Design review of a minibinder against oxalate decarboxylase OxdD

The target was an archaeal oxalate decarboxylase, OxdD, possibly a single domain of it. The site was a patch of strands and adjoining loops, engaged by a helical minibinder of 73 residues. All structures and binding changes described here were computed, and none was measured.

Target sequence: MEVKVFDLKDIKVQTILGGPIKPVISNGEGGSKNQVVALGIFKPGEGLYPHFHPQSEEIYFVIKGEGTVFLGEERKPMKIKEGQVIYIPAKTPHCVTNTSKKELQIAFFLSPGLKDAGYSIANDINTLEEKIVKP

Starting binder sequence: MEKYDTFEEFKAWADKNKDYRDELIELFGFSPDSEFQVDFAVENIYKYYKYGEDPDMTAEEAFDELMEAQKNR

Co-folded model of the target and the binder:
């Protein structure tokens, strides 16, 4: 077991769930078995696809800026801002959009930290994702 | 000043008044065949318009502002 330090400047941005995310700590990468940690850096109008995690709880820690989380199949809007922490239970449909004019930074924590951040490629998950993202 | 209360109304306006598809595909690097990715981008513009900081923002202002911001990325 080894302590490791990750510097965000060394982590490349990837498009995950349609948005710019740095995957900092993943299952099998970085040595974690129980945690996934990622950082989203959203310019105005950027965000993530509606989705849910079948097994993982998620925490949004708003590091900088503000935006809007949309909850459930109804997409109920909930404003978020710097310094707030949002607990999202497993199986809760959600997405986020930077609805502000400034950069929004959110740290994402998931537990248990599954290989695809708890996102399955199974047909029932894909069907739910299509249902969630359609207008 | 027109207001659009739903994404469906906003998108109908955008489809009639903006030629956005090819530009969004180029700016975001979407697949040319991906209606989902294009619709997602338009929906985010709508969310910026509806839930953003400027209650007087028009649909055209929101669209133009976000398209310009993406060009300067």
């Amino acid at each position: 077991m080894e302590v490791k330090v990750f510097d965000l400047k060394d982590i490349k941005v990837q498009t995950i769930l349609g948005g710019p995310i740095k995957p900092v700590i993943s299952n099998g990468e970085g040595g974690s078995k129980n945690q996934v940690v990622a950082l989203g850096i959203f310019k105005p109008g950027e965000g993530l696809y509606p989705h849910f995690h079948p097994q993982s709880e998620e925490i949004y820690f708003v590091i900088k800026g503000e935006g809007t989380v949309f909850l459930g199949e109804e997409r109920k809007p909930m404003k978020i801002k710097e310094g707030q922490v949002i607990y999202i239970p497993a199986k809760t449909p959600h997405c986020v959009t930077n609805t502000s004019k400034k950069e929004l930074q959110i740290a994402f924590f998931l537990s248990p930290g599954l290989k695809d951040a708890g996102y399955s490629i199974a047909n029932d998950i894909n069907t739910l994702e299509e249902k969630i993202v359609k207008p | 000043m027109e207001k659009y209360d739903t994404f469906e109304e906003f998108k109908a306006w955008a489809d009639k008044n903006k030629d956005y598809r090819d530009e969004l595909i180029e700016l975001f690097g979407f697949s040319p065949d991906s209606e989902f990715q294009v619709d997602f981008a338009v929906e985010n513009i709508y969310k910026y318009y509806k839930y953003g900081e400027d209650p007087d923002m028009t649909a055209e202002e929101a669209f133009d502002e976000l398209m310009e911001a993406q060009k300067n990325r």

The binder's third helix supplied most of the starting interface, running from the target's Gly18, Leu48 and Tyr49, past Thr97, to Phe70, Pro77 and the loop bearing Thr99 and Lys101. The fourth helix rested against the target's Pro44 and Gly45.

Round 1 made F7Y in the first helix, where Phe7 had no lasting contact with the target. By the model's reckoning, the variant bound about as well as the starting design, which remained the current lead. Tyr7 found no steady partner either, so its hydroxyl probably had nothing to add.

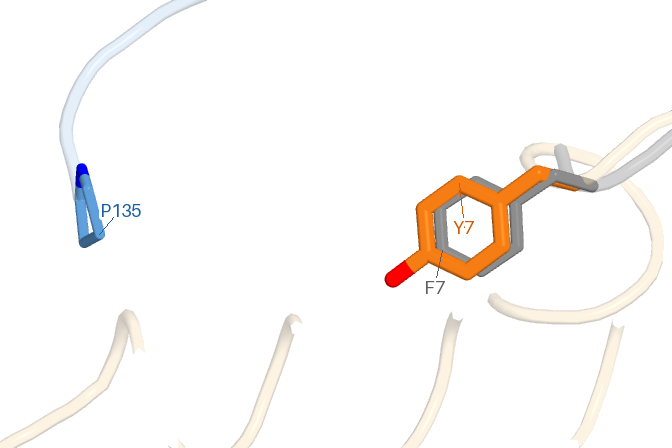
F7Y near the target's Pro135, with the old side chain gray, the new one orange and target residues blue. Each close-up shows one of several predicted models, with close polar atoms joined by dashes; only those that persist from model to model count as bonds in the text.

Round 2 made Y51Q+E53Y+E65D+Q70R. Tyr51, in the third helix, had lain against the target's Phe70, Pro77 and Thr99. Glu53, in the following loop, had touched the target's Ser100 and Lys101 and hydrogen-bonded to the latter's backbone, close to the like-charged Glu66. Glu65 and Gln70, in the fourth helix, had grazed the target's Lys101 and Glu46, respectively. Predicted affinity after these replacements was greatly reduced, and they were dropped. The model could not place the variant reliably. Loss of the ring at position 51 was a plausible cause, though this round could not isolate it.

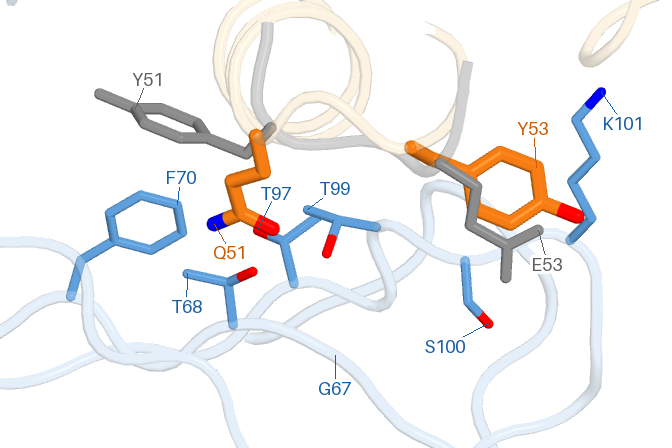
Y51Q+E53Y laid onto the earlier pose, near the target's Phe70, Thr99, Ser100 and Lys101.

Round 3 made Y4F, at a binder loop position with no stable target contact. Set against the current lead, the variant was predicted to be a roughly equivalent binder and was not kept. Phe4 also stayed off the target, which likely made the hydroxyl irrelevant to the interface.

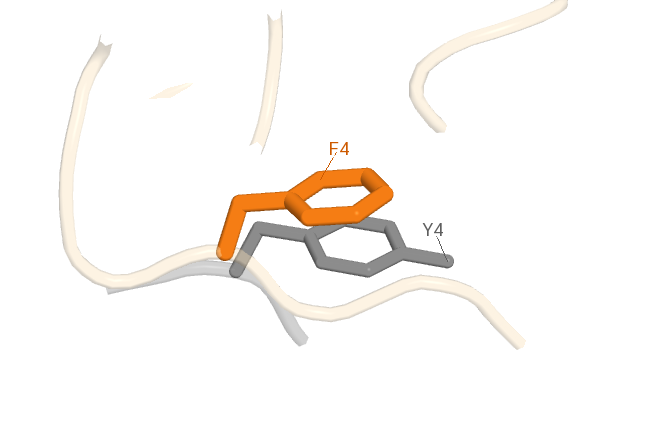
Y4F, with no target residue close enough to draw.

Round 4 made Y51S, replacing the ring that met the target's Phe70, Pro77 and Thr99. The computed call was that binding was sharply down, and the lead stood. No dependable bound arrangement emerged. Serine retains a hydroxyl but is probably too short and polar to cover the phenylalanine and proline rings.

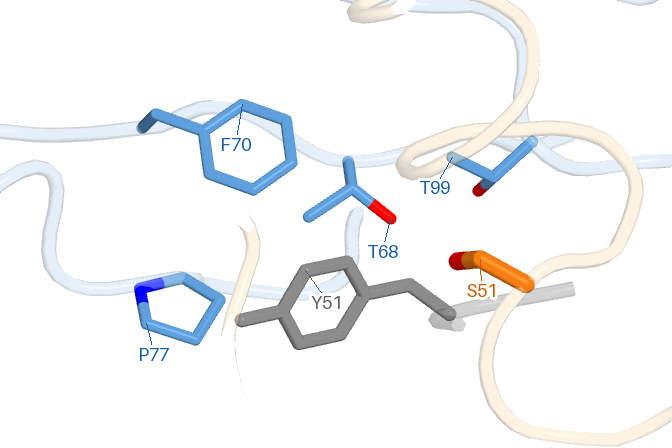
Y51S laid onto the earlier pose, beside the target's Thr68, Phe70, Pro77 and Thr99.

Round 5 made Y48A in the third helix, where Tyr48 had leaned on the target's Thr99 and Lys101. The model reckoned this a weaker binder than the current lead, and it was discarded. Its placement was uncertain, but a methyl group presumably could not fill the space the ring had occupied against that loop.

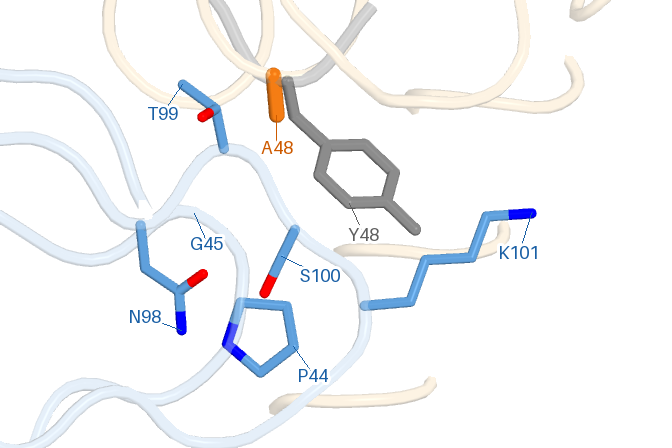
Y48A between the target's Pro44 and Gly45 and its Asn98 to Lys101 loop.

Round 6 made E8D+F36L+K47D+Y51E. Glu8, in the first helix, had no regular partner on the target. In the third helix, Phe36 had met the target's Tyr49, Lys47 its Phe70 and Thr97, and Tyr51 the patch around its Phe70. Modelled affinity fell steeply, and nothing was carried forward. The contacts could not be assigned, although two carboxylates would be expected to suit the nonpolar face of Phe70 poorly.

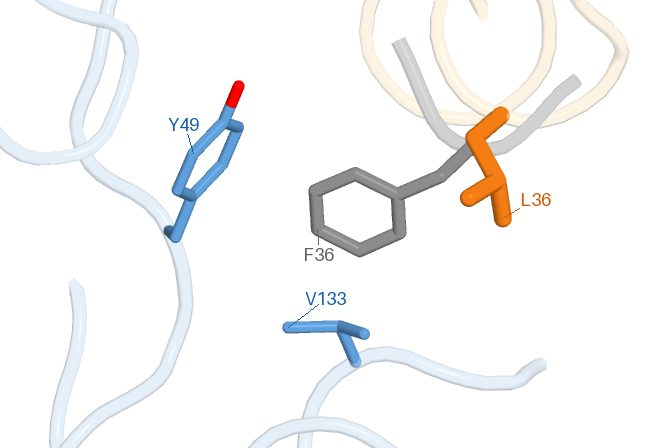
F36L laid onto the earlier pose, near the target's Tyr49 and Val133.

Round 7 made F40E+Y48Q+E53L+E65V. Phe40, in the third helix, had sat against the target's Gly18, Leu48 and Tyr49, while the other three bordered its Lys101, Glu65 only faintly. Against the current lead, the variant was a much weaker binder in the prediction and was set aside. It had no trustworthy position on the target. Removing two aromatic rings may have cost packing, and leucine cannot form side-chain hydrogen bonds, but these effects were inseparable.

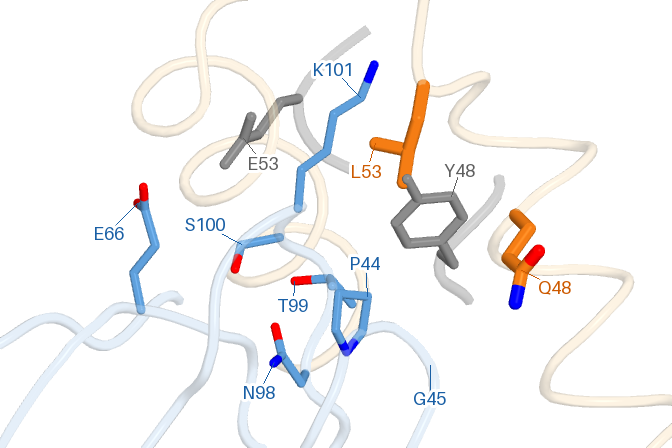
Y48Q+E53L laid onto the earlier pose, near the target's Pro44, Glu66, Thr99 and Lys101.

Round 8 made Y51N, putting an amide where tyrosine had covered the target's Phe70 and Pro77. The model's call was that binding was far down, leaving the lead unchanged. Again the complex could not be modelled with confidence. As with serine, a small polar group seemed unable to stand in for a broad ring.

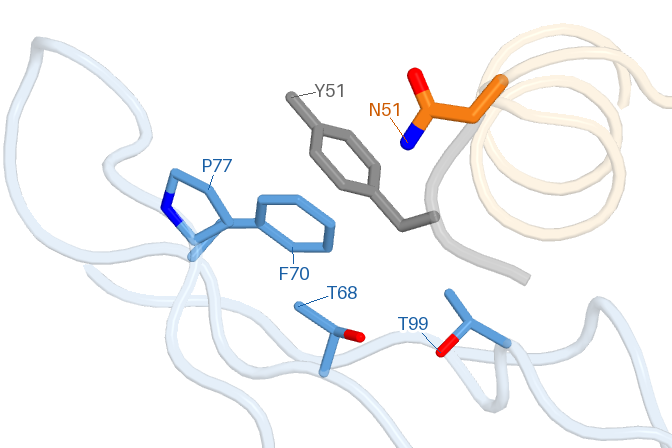
Y51N laid onto the earlier pose, beside the target's Thr68, Phe70, Pro77 and Thr99.

Round 9 made F7Y+F36M+K47L+Y51T. Phe7 had been outside the interface, Phe36 on the target's Tyr49, and Lys47 and Tyr51 around its Phe70. By the model's estimate, the variant bound more weakly than the current lead, and it was not adopted. The binder shifted, with Met36 meeting the target's Glu129, and Leu47 and Thr51 retaining only Phe70. Binder Phe28 and Phe30 reached the target's Gly18 and Tyr49, and binder Glu43 formed a salt bridge with Arg75. However, Phe40 left the target's Gly18 and Leu48, and Asn44 lost its packing against Thr97. The new contacts apparently did not repay the losses.

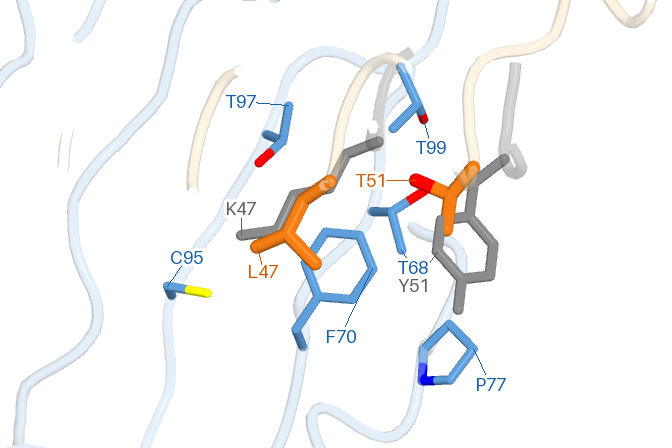
Y51T+K47L near the target's Phe70, Pro77, Thr97 and Thr99.

Round 10 made Y48L+G52T+E53N+R73H. Tyr48 and Glu53 had held the target's Thr99 to Lys101 loop, while the binder loop residues Gly52 and Arg73 had brushed Thr99 and touched Lys43, respectively. Computed affinity afterward was much lower, and the set was dropped. No clear binding mode was found. Besides the lost ring, a branched threonine in place of glycine may have strained the turn after the third helix.

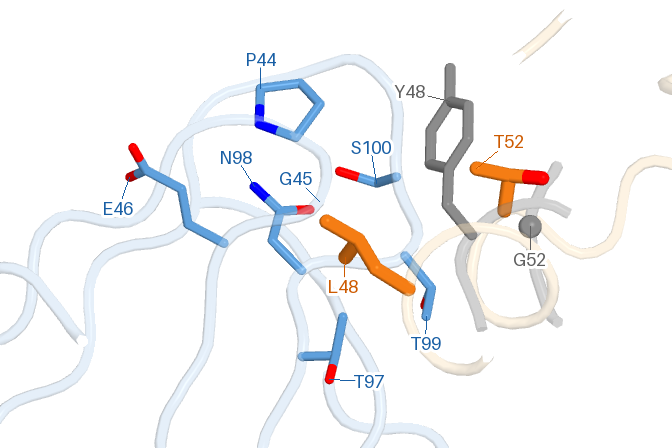
Y48L+G52T laid onto the earlier pose, near the target's Pro44, Gly45, Asn98 and Thr99.

Round 11 made Y48H, changing the ring beside the target's Thr99 and Lys101. Compared with the current lead, the variant was a weaker predicted binder, so tyrosine stayed. His48 touched the target's Pro44, Gly45 and Thr99 and hydrogen-bonded to the Asn98 backbone. Binder Glu43 paired with Arg75, which also neared the like-charged binder Lys47, and binder Glu53 gained a backbone hydrogen bond to Thr99. Yet Asn44, Tyr51 and Leu66 lost packing against the target's Thr97, Thr99 and Pro44, suggesting that the smaller ring loosened the surrounding fit.

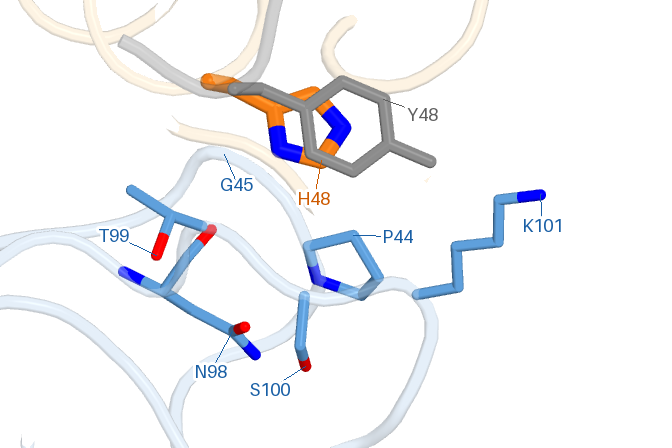
Y48H among the target's Pro44, Gly45, Asn98, Thr99 and Lys101.

Round 12 made F40H, where phenylalanine had contacted the target's Gly18, Leu48 and Tyr49. The predicted call was that binding was up, and the variant became the current lead. His40 still lay against Leu48 and Tyr49 and added a hydrogen bond to the Leu48 backbone, though the Gly18 contact lapsed. Histidine probably suited this spot by offering both a flat ring and a polar partner for exposed backbone.

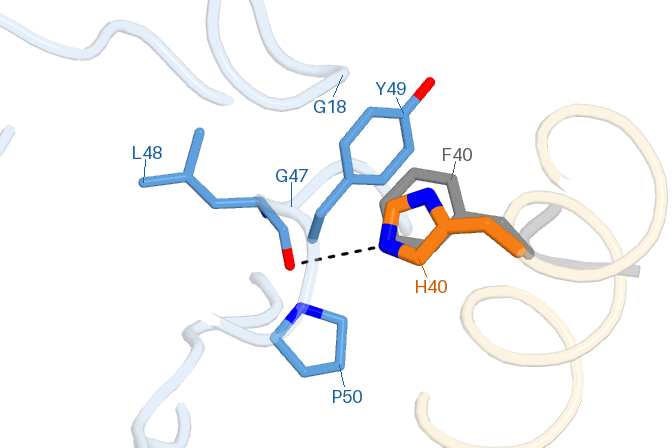
F40H beside the target's Gly18, Leu48 and Tyr49.

Round 13 added F28M in the second helix, where Phe28 had made no consistent target contact. By the model's reckoning, this was a far stronger binder than the current lead, which it replaced. Met28 only skimmed the target's Gly45 and Glu46. Elsewhere, His40 gained packing and a backbone hydrogen bond at the target's Gly18, Phe36 reached its Glu129, and Arg73 lost a salt bridge to its Glu46. Flexible methionine may have let the binder settle better, but its own contacts did not explain so large a gain.

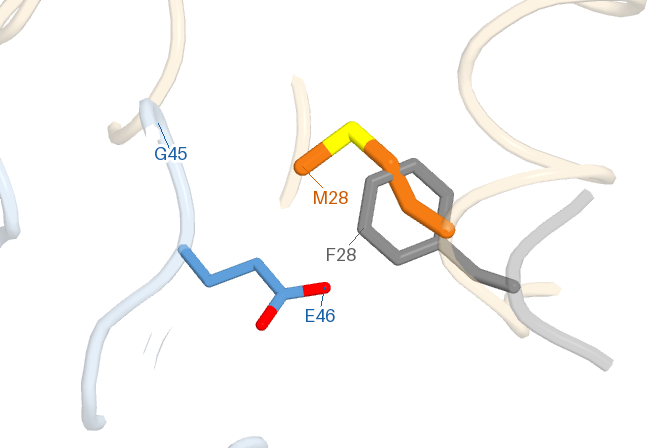
F28M near the target's Gly45 and Glu46, with the old binder laid onto the new pose.

Round 14 added Y20L+A41V+I45T+M67A across the second, third and fourth helices. Of these residues only Ile45 had reached the target, lightly, at Gly45. Predicted affinity improved, and all four replacements joined the current lead. None of the new side chains held a target contact. Binder Phe30 gained the target's Thr15, while Phe36 lost its Glu129 and Ile132 and Asn44 lost its Gly47. Repacking within the binder was a possible cause, with no single replacement identifiable as the source.

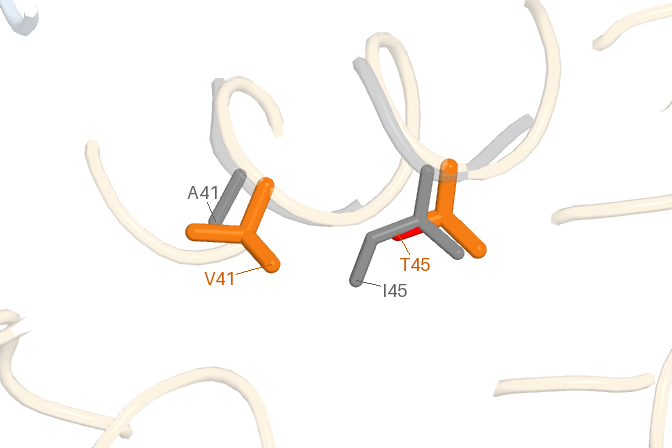
I45T+A41V, with no target residue near enough to draw.

Round 15 made M28H+F36V+H40S+N44A. Met28 had skirted the target's Pro44 to Glu46, Phe36 had met its Tyr49, and His40 and Asn44 had hydrogen-bonded to its Gly18 backbone and Thr97. Set against the current lead, the variant was modelled as a far weaker binder and was discarded. The binder moved, and its Phe30 lost the target's Thr15 and Gly18. Ser40 touched and hydrogen-bonded to the target's Tyr49 alone, while His28, Val36 and Ala44 made only glancing contacts. Shrinking three side chains along one helix face likely removed too much of the contact surface.

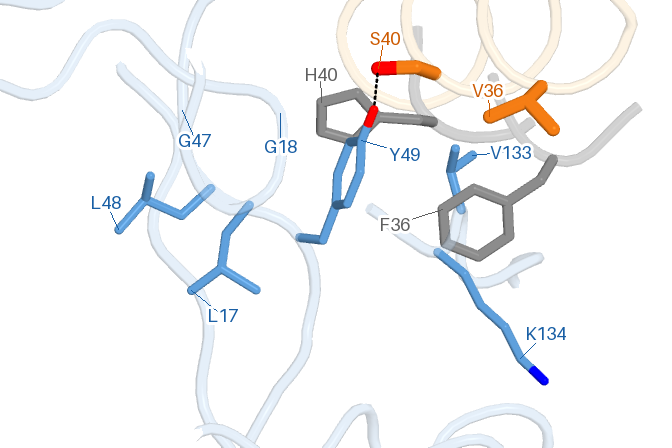
H40S+F36V near the target's Gly18, Leu48, Tyr49 and Lys134.

Round 16 made Y51E+E53L+L66A+A69L. Tyr51 had covered the target's Phe70 and Pro77, its backbone hydrogen-bonding to Lys79, and Glu53 had held the target's Ser100 and Lys101. In the fourth helix, Leu66 and Ala69 had rested on the target's Pro44, and Leu66 on Gly45 too. The computed call was that binding was heavily down, and the lead was retained. The variant's placement remained unresolved. Losing the ring at position 51 probably contributed, and changing the side-chain sizes around Pro44 may have added to the cost.

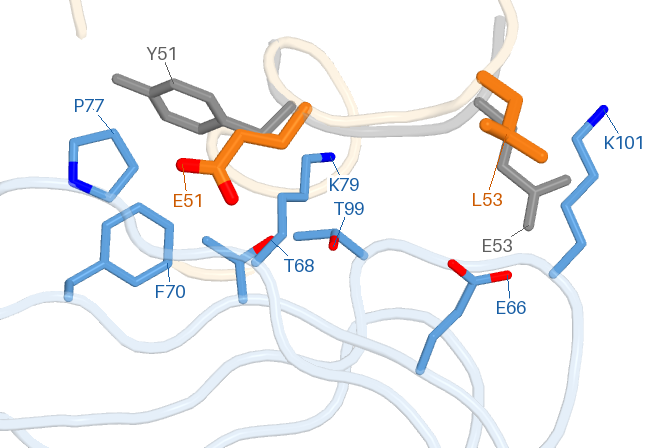
Y51E+E53L laid onto the earlier pose, near the target's Glu66, Phe70, Pro77, Lys79 and Lys101.

The best design came from round 14 and carried Y20L+F28M+F40H+A41V+I45T+M67A. It was predicted to bind far better than the start, with a confidently modelled interface.

Final binder sequence: MEKYDTFEEFKAWADKNKDLRDELIELMGFSPDSEFQVDHVVENTYKYYKYGEDPDMTAEEAFDELAEAQKNR

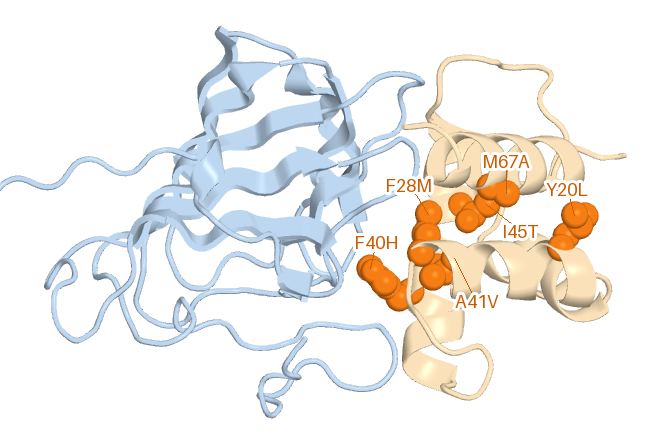
The final complex, with the target pale blue, the binder pale orange and side chains that differ from the start as orange spheres.

The predictions favored a binder anchored by its third helix, with tyrosine at position 51 over the target's Phe70 and Pro77, tyrosine at 48 against its Thr99, and histidine at 40 for packing and backbone hydrogen bonding around its Gly18 and Leu48. They also favored methionine at 28, at the edge of the interface, and the round 14 replacements as a group.

The supporting contacts, never tested singly, were (binder first) the rings of Phe30 on Thr15 and Phe36 on Tyr49, a salt bridge from Glu43 to Arg75, and hydrogen bonds from Asn44 to Thr97, Glu53 to the Lys101 backbone and Gln70 to Glu46. Lys47 on Phe70, with Leu66 and Ala69 on Pro44, added packing. Conservative replacements at binder positions 4 and 7 made little difference. The predictions disfavored small polar or acidic residues at 51, smaller side chains at 48, and trimming positions 36, 40 and 44 together.